# Side-chain edits in a nanobody designed against a Myxococcales cupin domain protein

The target was a cupin domain protein from Myxococcales.

Target sequence: MNEPLEITPETFHGWQLDPIIDELLASEPTSREGKSARTLAKTPALTVVLTVLRQGQQLHEHRAPAPALVVPLRGEVVFEHDNESATVGVDGRQVLAMGQGQTHRVEARTDSAFLLVLGPRQ

Starting nanobody, numbered sequentially along the chain: QVQLVESGGALVQPGGSLRLSCAASGFKSQVDWIRWYRQAPGKEREWVAGMLLMPEDQSYEDSVKGRFTISRDDARNTVYLQMNSLKPEDTAVYYCNVEYSEQYWGQGTQVTVSS

Folding the sequences together gives this model.
């Protein structure tokens, strides 16, 4: 089932992320558009989105809608904000935190997957 | 019950503009993708534009770039396709498509561009 999990005090749930990443990378949107995503969990306090990008693909400049962590699962992406950049890659165990409202753009150096973990919107 | 309803299709002259709407209801939570497709008579359905909702990003088929814009109204769970500089080859039935737990399609709305 692809419906986002609603996390409550009774929730105890584990994901197997590799099969989901494989599915998204093989999917028709990823073939056509070079990118795809799936919301794994969505509550008022916490949103978790699994994102995949093909090598060379970009997310065009946009703003972070809430405080966010970017946690790499496969490959390597580069985030740019103003004149600064941050590599988010699994081999280097590089994690990025972004504040709400920061404009940024993303480019995948390899076929990549990462979790976007968003806090509450302020 | 999940439901998608397109509207806004009309007969327009070349060079004209139209705004299509897709109203979505019955979803328990937000969807991941919203897309527009079109199908001209005797042709296969073709992708026109897509909007990834989180992280936010938009993509367009080459022949519509610069002329069409996909957008959404968060408050009304509605997606729009603004179509400018319309050409006769844009004539088709336009379908809204949503990816959630599976694919959902609207009934389509007819756009005709003709003198």

All structures and outcomes described here came from computed predictions, not from measurements.

Design 1. The edit Ser101→Trp replaced a CDR3 serine that lay against target Asn2 and formed a backbone hydrogen bond with it. Predicted binding was much stronger, and the edit was carried forward. The tryptophan contacted target Met1, Asn2, Glu3, Pro4, Arg38 and Leu40 and hydrogen-bonded to the Thr39 backbone, while binder Gln30 and Asp32 gained packing against that threonine. The large indole probably filled space between the target's N-terminus and a neighbouring strand that serine could not span.

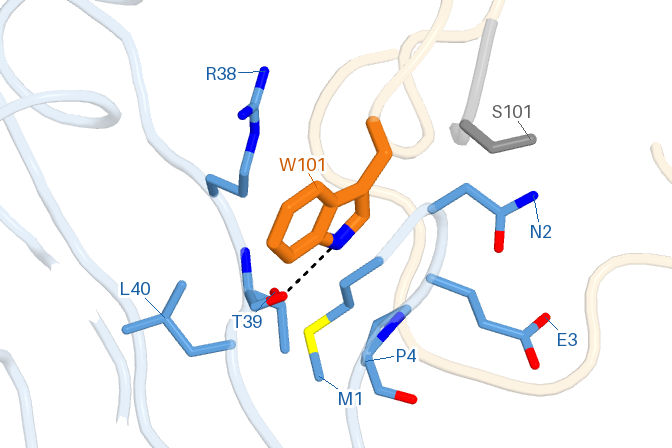
Ser101→Trp, with the old side chain in gray, the new one in orange, and target residues including Asn2, Pro4, Arg38 and Thr39 in blue. Each close-up shows one of several predicted models, with close polar atoms joined by dashes; a bond that most other predictions lack is treated as absent in the text.

Design 2. In CDR2, Pro55→Tyr changed a residue that touched target Thr51, Leu59 and Leu116. Predicted affinity increased, making this the best design so far. Tyrosine kept those contacts, reached target His62 and hydrogen-bonded to Thr51. Elsewhere, binder Lys28 gained a salt bridge to target Glu3, while binder Ser29 and Gln30 lost contacts. An aromatic ring tipped with a hydroxyl appeared to suit this mixture of leucines and polar side chains.

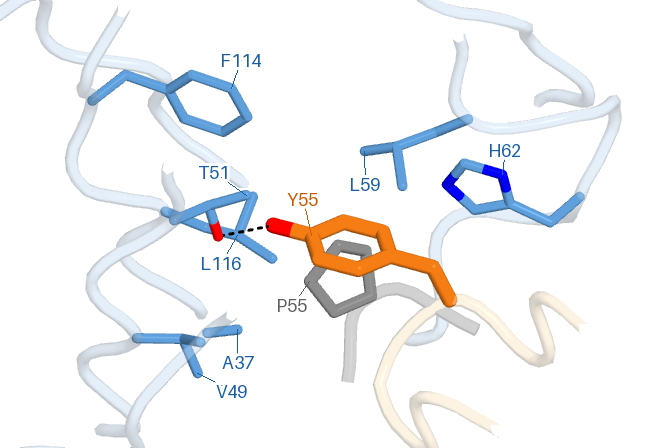
Pro55→Tyr, shown with target residues including Thr51, Leu59, His62 and Leu116.

Design 3. Met54→Ile altered the CDR2 residue resting on target Val49, Leu116 and Leu118. The design ranked about the same as the best design so far, and methionine was retained. Isoleucine touched only Val49 of this hydrophobic patch, suggesting that reaching the leucines from this position was not essential.

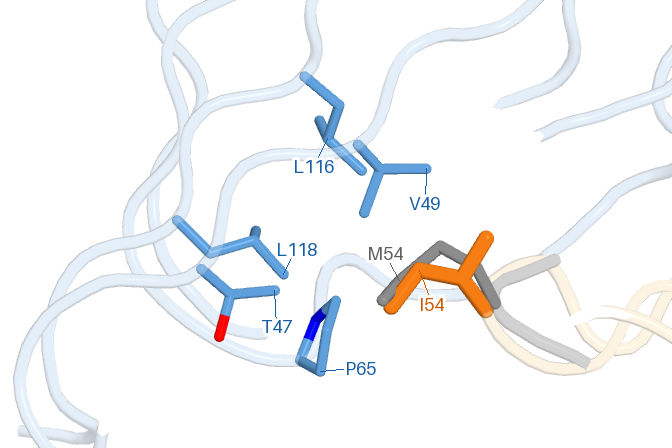
Met54→Ile beside target Thr47, Val49, Pro65, Leu116 and Leu118.

Design 4. The CDR3 edit Tyr100→Thr replaced a ring that lay against target Glu3 and Pro4. It was predicted to diminish binding and was not kept. Threonine only grazed Pro4, and binder Lys28 lost its salt bridge to Glu3. New contacts from binder Ser29 to target Pro4 and from binder Gln30 to target Lys42 apparently could not replace a broad aromatic surface against the target's N-terminus.

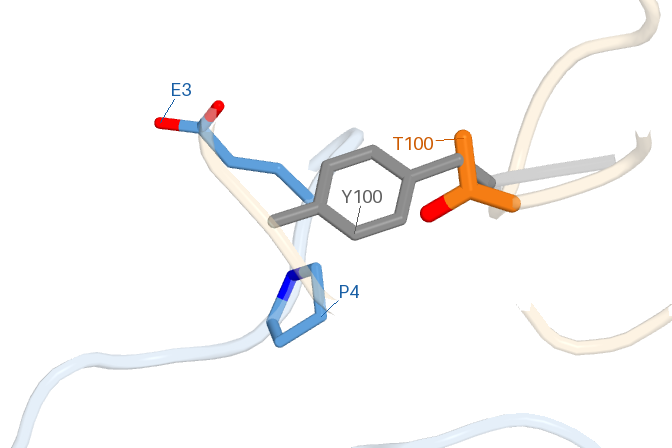
Tyr100→Thr beside target Glu3 and Pro4.

Design 5. Leu52→Met was made in CDR2, where leucine contacted target Lys35, Ser36 and Ala37. Predicted affinity decreased sharply, so leucine stayed. Methionine kept these contacts and also reached target Leu59, but the hydrogen bond from binder Trp33 to target Ser36 disappeared. The longer, more flexible chain may have fitted poorly against this strand, although the contacts did not explain the size of the effect.

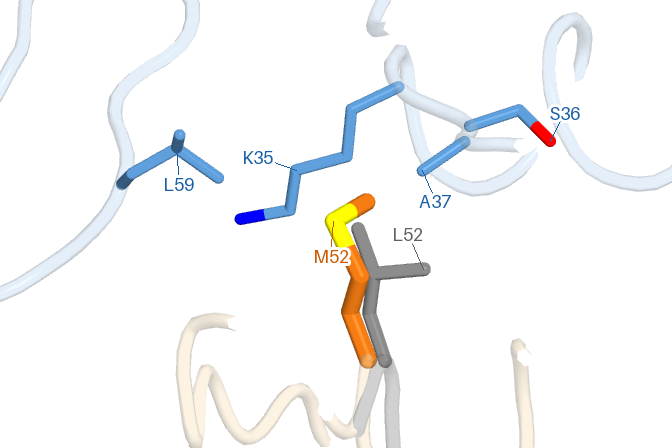
Leu52→Met with target Lys35, Ser36, Ala37 and Leu59.

Design 6. In CDR1, Lys28→Thr changed a residue that lay alongside target Glu3 and formed a salt bridge with it. The design ranked worse and was set aside. Threonine made only marginal contact with Glu3. Being short and uncharged, it could not pair with the carboxylate as lysine had, which was the likely cause.

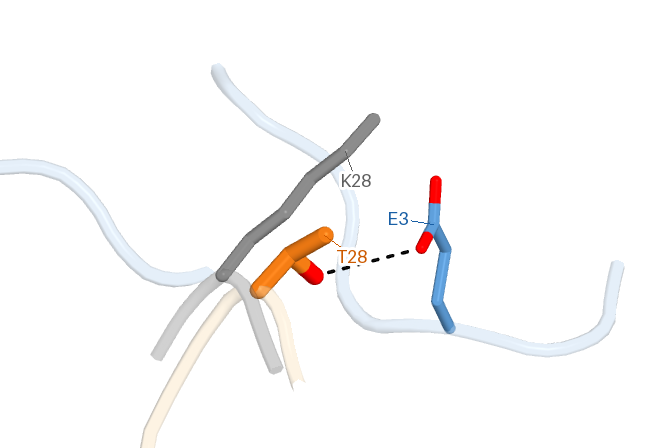
Lys28→Thr next to target Glu3.

Design 7. Asp32→Leu replaced a CDR1 residue that touched target Ala37 and Arg38 and hydrogen-bonded to both the backbone and the side chain of Thr39. Predicted binding was far weaker, and aspartate was retained. The edited nanobody could not be placed reliably on the target, so its contacts were unknown. A leucine side chain cannot form hydrogen bonds, and the edit plausibly removed a polar anchor for the loop.

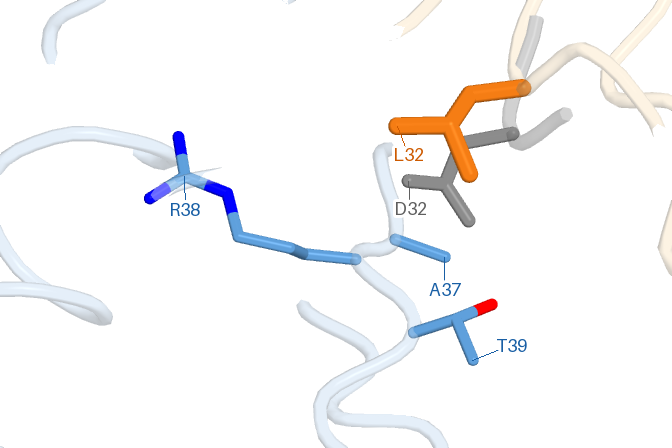
Asp32→Leu with target Ala37, Arg38 and Thr39.

Design 8. Trp101→Lys exchanged the CDR3 residue that contacted target Met1 through Pro4, Arg38 and Leu40 and bonded to the Thr39 backbone. Predicted affinity decreased, and tryptophan stayed. Lysine touched only target Asn2 and Arg38, with no bond to Thr39, and the salt bridge between binder Lys28 and target Glu3 was lost. Like the original serine, lysine probably lacked the breadth to fill this site, and its charge may have been unfavorable near Arg38.

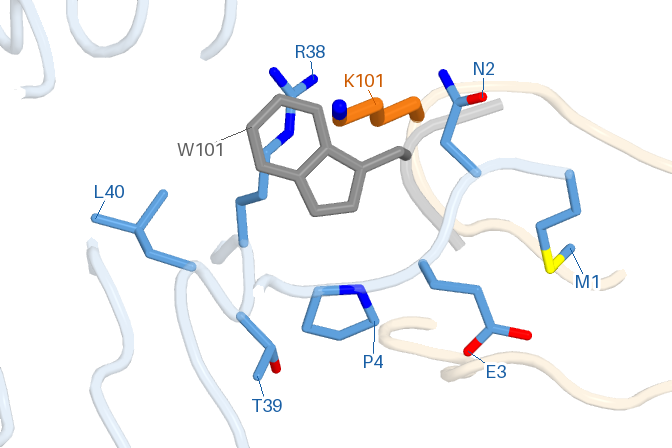
Trp101→Lys among target Met1 through Pro4 and Arg38 through Leu40.

Design 9. The CDR2 edit Tyr55→Asn replaced the ring that hydrogen-bonded to target Thr51 and sat against Thr51, Leu59, His62 and Leu116. This design ranked far worse and was dropped. Asparagine retained only Leu59 and His62. Binder Leu52 also lost contact with target Ser36 and Ala37, and binder Met54 with target Leu118. The short amide seemed unable to reach across the site or support the packing of its neighbours.

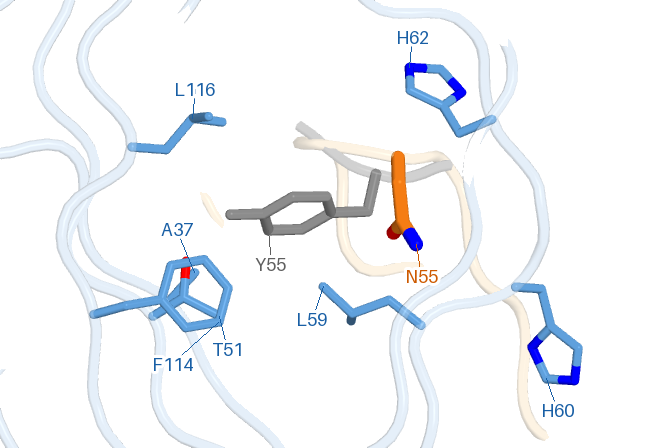
Tyr55→Asn, with target residues including Thr51, Leu59, His62 and Leu116.

Design 10. Tyr55→Ser put a small hydroxyl-bearing residue in place of the same tyrosine, which touched target Thr51, Leu59, His62 and Leu116. Predicted binding was weaker than for the best design so far, and the edit was not kept. Serine contacted Leu59 and His62 and made a backbone hydrogen bond to target His60, while binder Leu52 and Met54 lost some packing. The new bond apparently did not make up for leaving Thr51 and Leu116 out of reach.

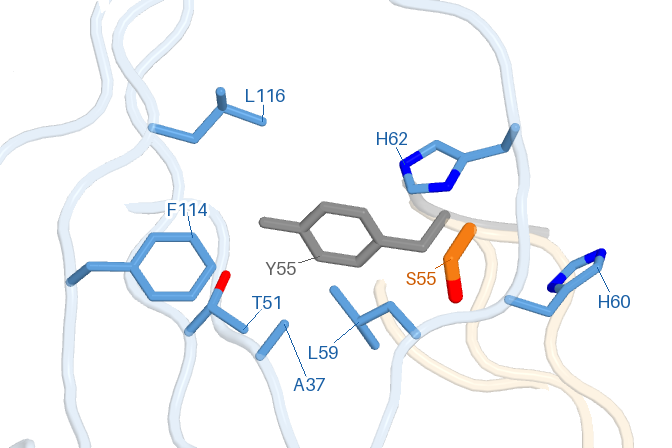
Tyr55→Ser, with target residues including Thr51, Leu59, His60 and His62.

Design 11. In CDR1, Ser29→Asp changed a residue in contact with target Lys42. The edit was predicted to diminish binding, so serine remained. Aspartate still touched Lys42 but formed no salt bridge with it. The contacts gave no clear explanation, though partly burying a carboxylate without pairing its charge could have carried a cost.

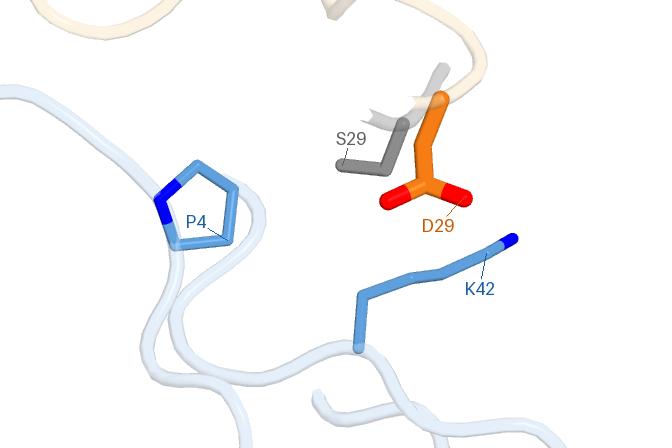
Ser29→Asp near target Pro4 and Lys42.

Design 12. Tyr55→Gln substituted an amide for the CDR2 ring that bonded to target Thr51 and met Leu59, His62 and Leu116. A large decrease in predicted affinity followed, and tyrosine was kept. Glutamine lay against Leu59 and made a backbone hydrogen bond to His62, but neither it nor binder Met54 touched target Leu116. As with asparagine and serine, the loss of ring packing and of the Thr51 bond was the probable cause. The contacts did not show why the amides fared worse than serine.

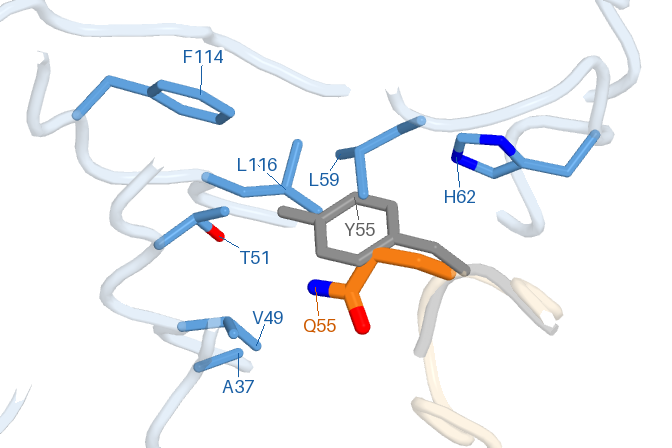
Tyr55→Gln, with target residues including Val49, Thr51, Leu59, His62 and Leu116.

Design 13. Trp33→Gly removed a CDR1 side chain that touched target Lys35 and Ser36 and hydrogen-bonded to Ser36. The edit was predicted to boost binding, and this became the best design so far. Glycine made no persistent contact with the target. Binder Arg35 gained packing against target Glu33, and binder Leu52 lost contact with target Ala37. Removing the bulky indole may have relieved crowding or let the backbone adjust, but the contacts alone did not establish a reason.

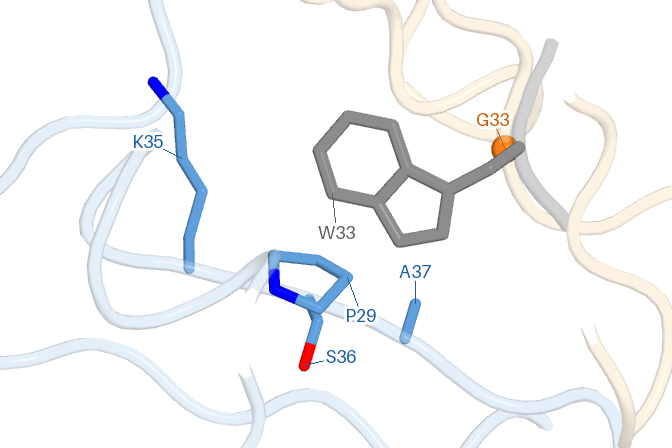
Trp33→Gly with target Pro29, Lys35, Ser36 and Ala37.

Design 14. With binder Gly33 in place, Ser29→Thr changed a CDR1 serine that now only brushed target Pro4 and Lys42. Predicted binding was essentially unchanged, and the edit was not adopted. Threonine rested against Lys42, and binder Glu102 gained a hydrogen bond to target Asn2. The position seemed to tolerate another small, neutral residue, with no net benefit from the added contacts.

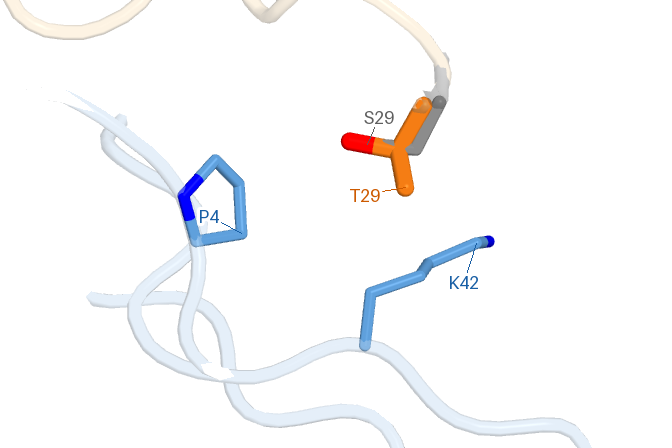
Ser29→Thr near target Pro4 and Lys42.

Design 15. Leu52→Ile swapped the CDR2 leucine, now touching target Lys35 and Ser36, for its isomer. The design ranked about level with the best design so far, which kept leucine. Isoleucine made the same contacts, suggesting that a branched aliphatic side chain of this size fitted with either branch point.

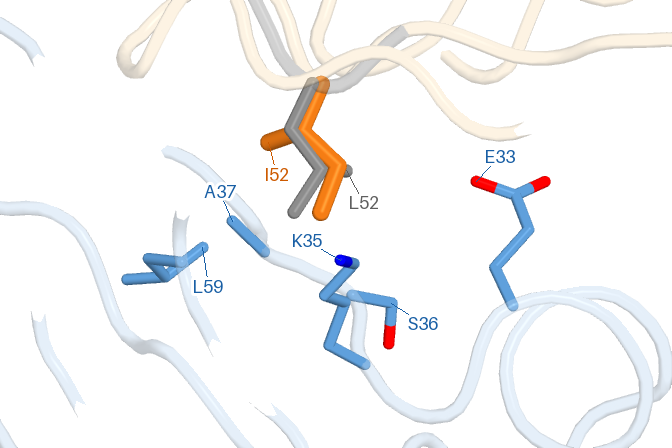
Leu52→Ile with target Glu33, Lys35, Ser36, Ala37 and Leu59.

Design 16. Tyr55→Ser was made in the nanobody carrying Gly33, where the CDR2 tyrosine still bonded to target Thr51 and contacted Leu59, His62 and Leu116. Predicted affinity decreased, and tyrosine stayed. Serine reached only Leu59 and His62, and binder Met54 lost contact with target Val49. The ring's reach therefore appeared to matter with or without binder Trp33.

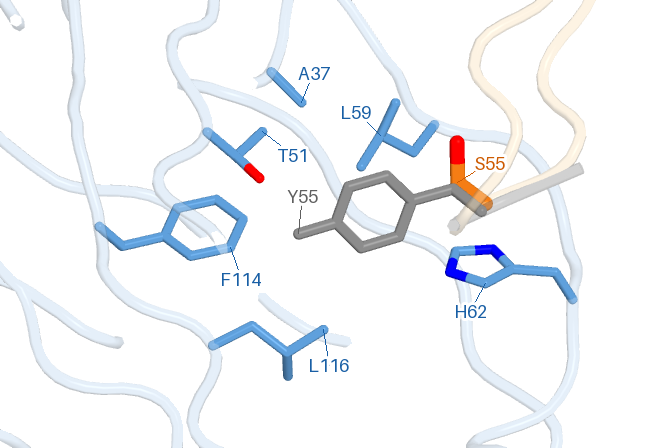
Tyr55→Ser, with target residues including Thr51, Leu59, His62 and Leu116.

Design 17. Leu52→Phe placed an aromatic ring at the CDR2 position where leucine met target Lys35 and Ser36. Predicted binding was much weaker, and the edit was discarded. Phenylalanine kept those contacts and added target Glu33, but binder Trp101 lost its contact with target Pro4 and its hydrogen bond to the Thr39 backbone. The larger side chain may have shifted the nanobody enough to disturb CDR3. As with methionine, longer reach at this position came with the loss of a hydrogen bond elsewhere.

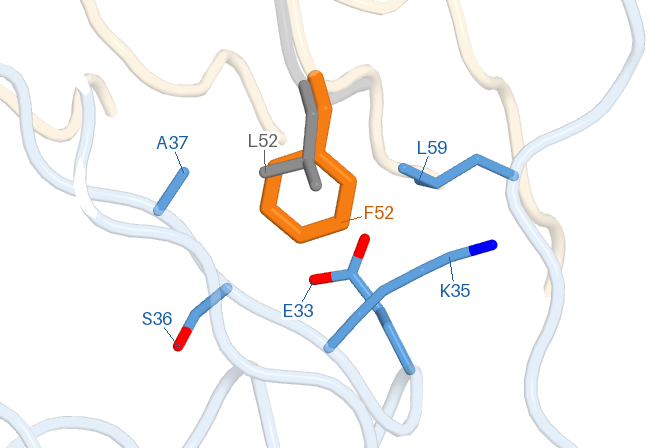
Leu52→Phe with target Glu33, Lys35, Ser36, Ala37 and Leu59.

The best design overall was design 13, which combined Ser101→Trp, Pro55→Tyr and Trp33→Gly. It ranked far better than the starting nanobody, and its interface was predicted with confidence.

Final sequence: QVQLVESGGALVQPGGSLRLSCAASGFKSQVDGIRWYRQAPGKEREWVAGMLLMYEDQSYEDSVKGRFTISRDDARNTVYLQMNSLKPEDTAVYYCNVEYWEQYWGQGTQVTVSS

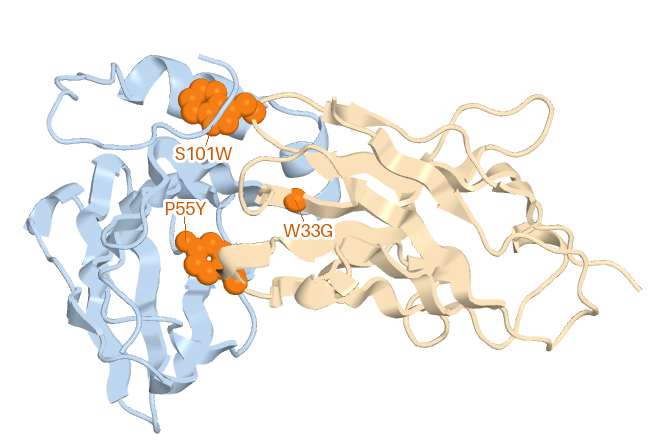
The whole final complex, with the target in pale blue, the binder in pale orange and the side chains that differ from the start as orange spheres.

Taken together, the predictions favored large aromatic side chains that could also hydrogen-bond at binder positions 101 and 55. Trp101 linked the target's N-terminus to its Arg38–Leu40 strand, and Tyr55 spanned target Thr51, Leu59, His62 and Leu116. They also favored binder Asp32 bonded to target Thr39, binder Lys28 paired with target Glu3, and the ring of binder Tyr100 against target Glu3 and Pro4. Elsewhere in the binder, position 52 suited leucine or isoleucine, position 54 methionine or isoleucine, and position 29 serine or threonine, while glycine was preferred to tryptophan at position 33.

The rest of the modelled interface was not tested by edits. Binder Arg35, Ser59 and the framework residues Tyr37 and Trp47 met the target's helical region from Glu28 to Glu33, and binder Asp57 formed a salt bridge with target Lys35 and hydrogen bonds with target His60.

The predictions disfavored replacing the binder's aromatic residues at positions 55, 100 and 101 with smaller polar or charged ones. They also disfavored leucine at 32, threonine at 28, aspartate at 29, and methionine or phenylalanine at 52. Touching more of the target was not enough to improve predicted binding, particularly when hydrogen bonds elsewhere in the interface were lost.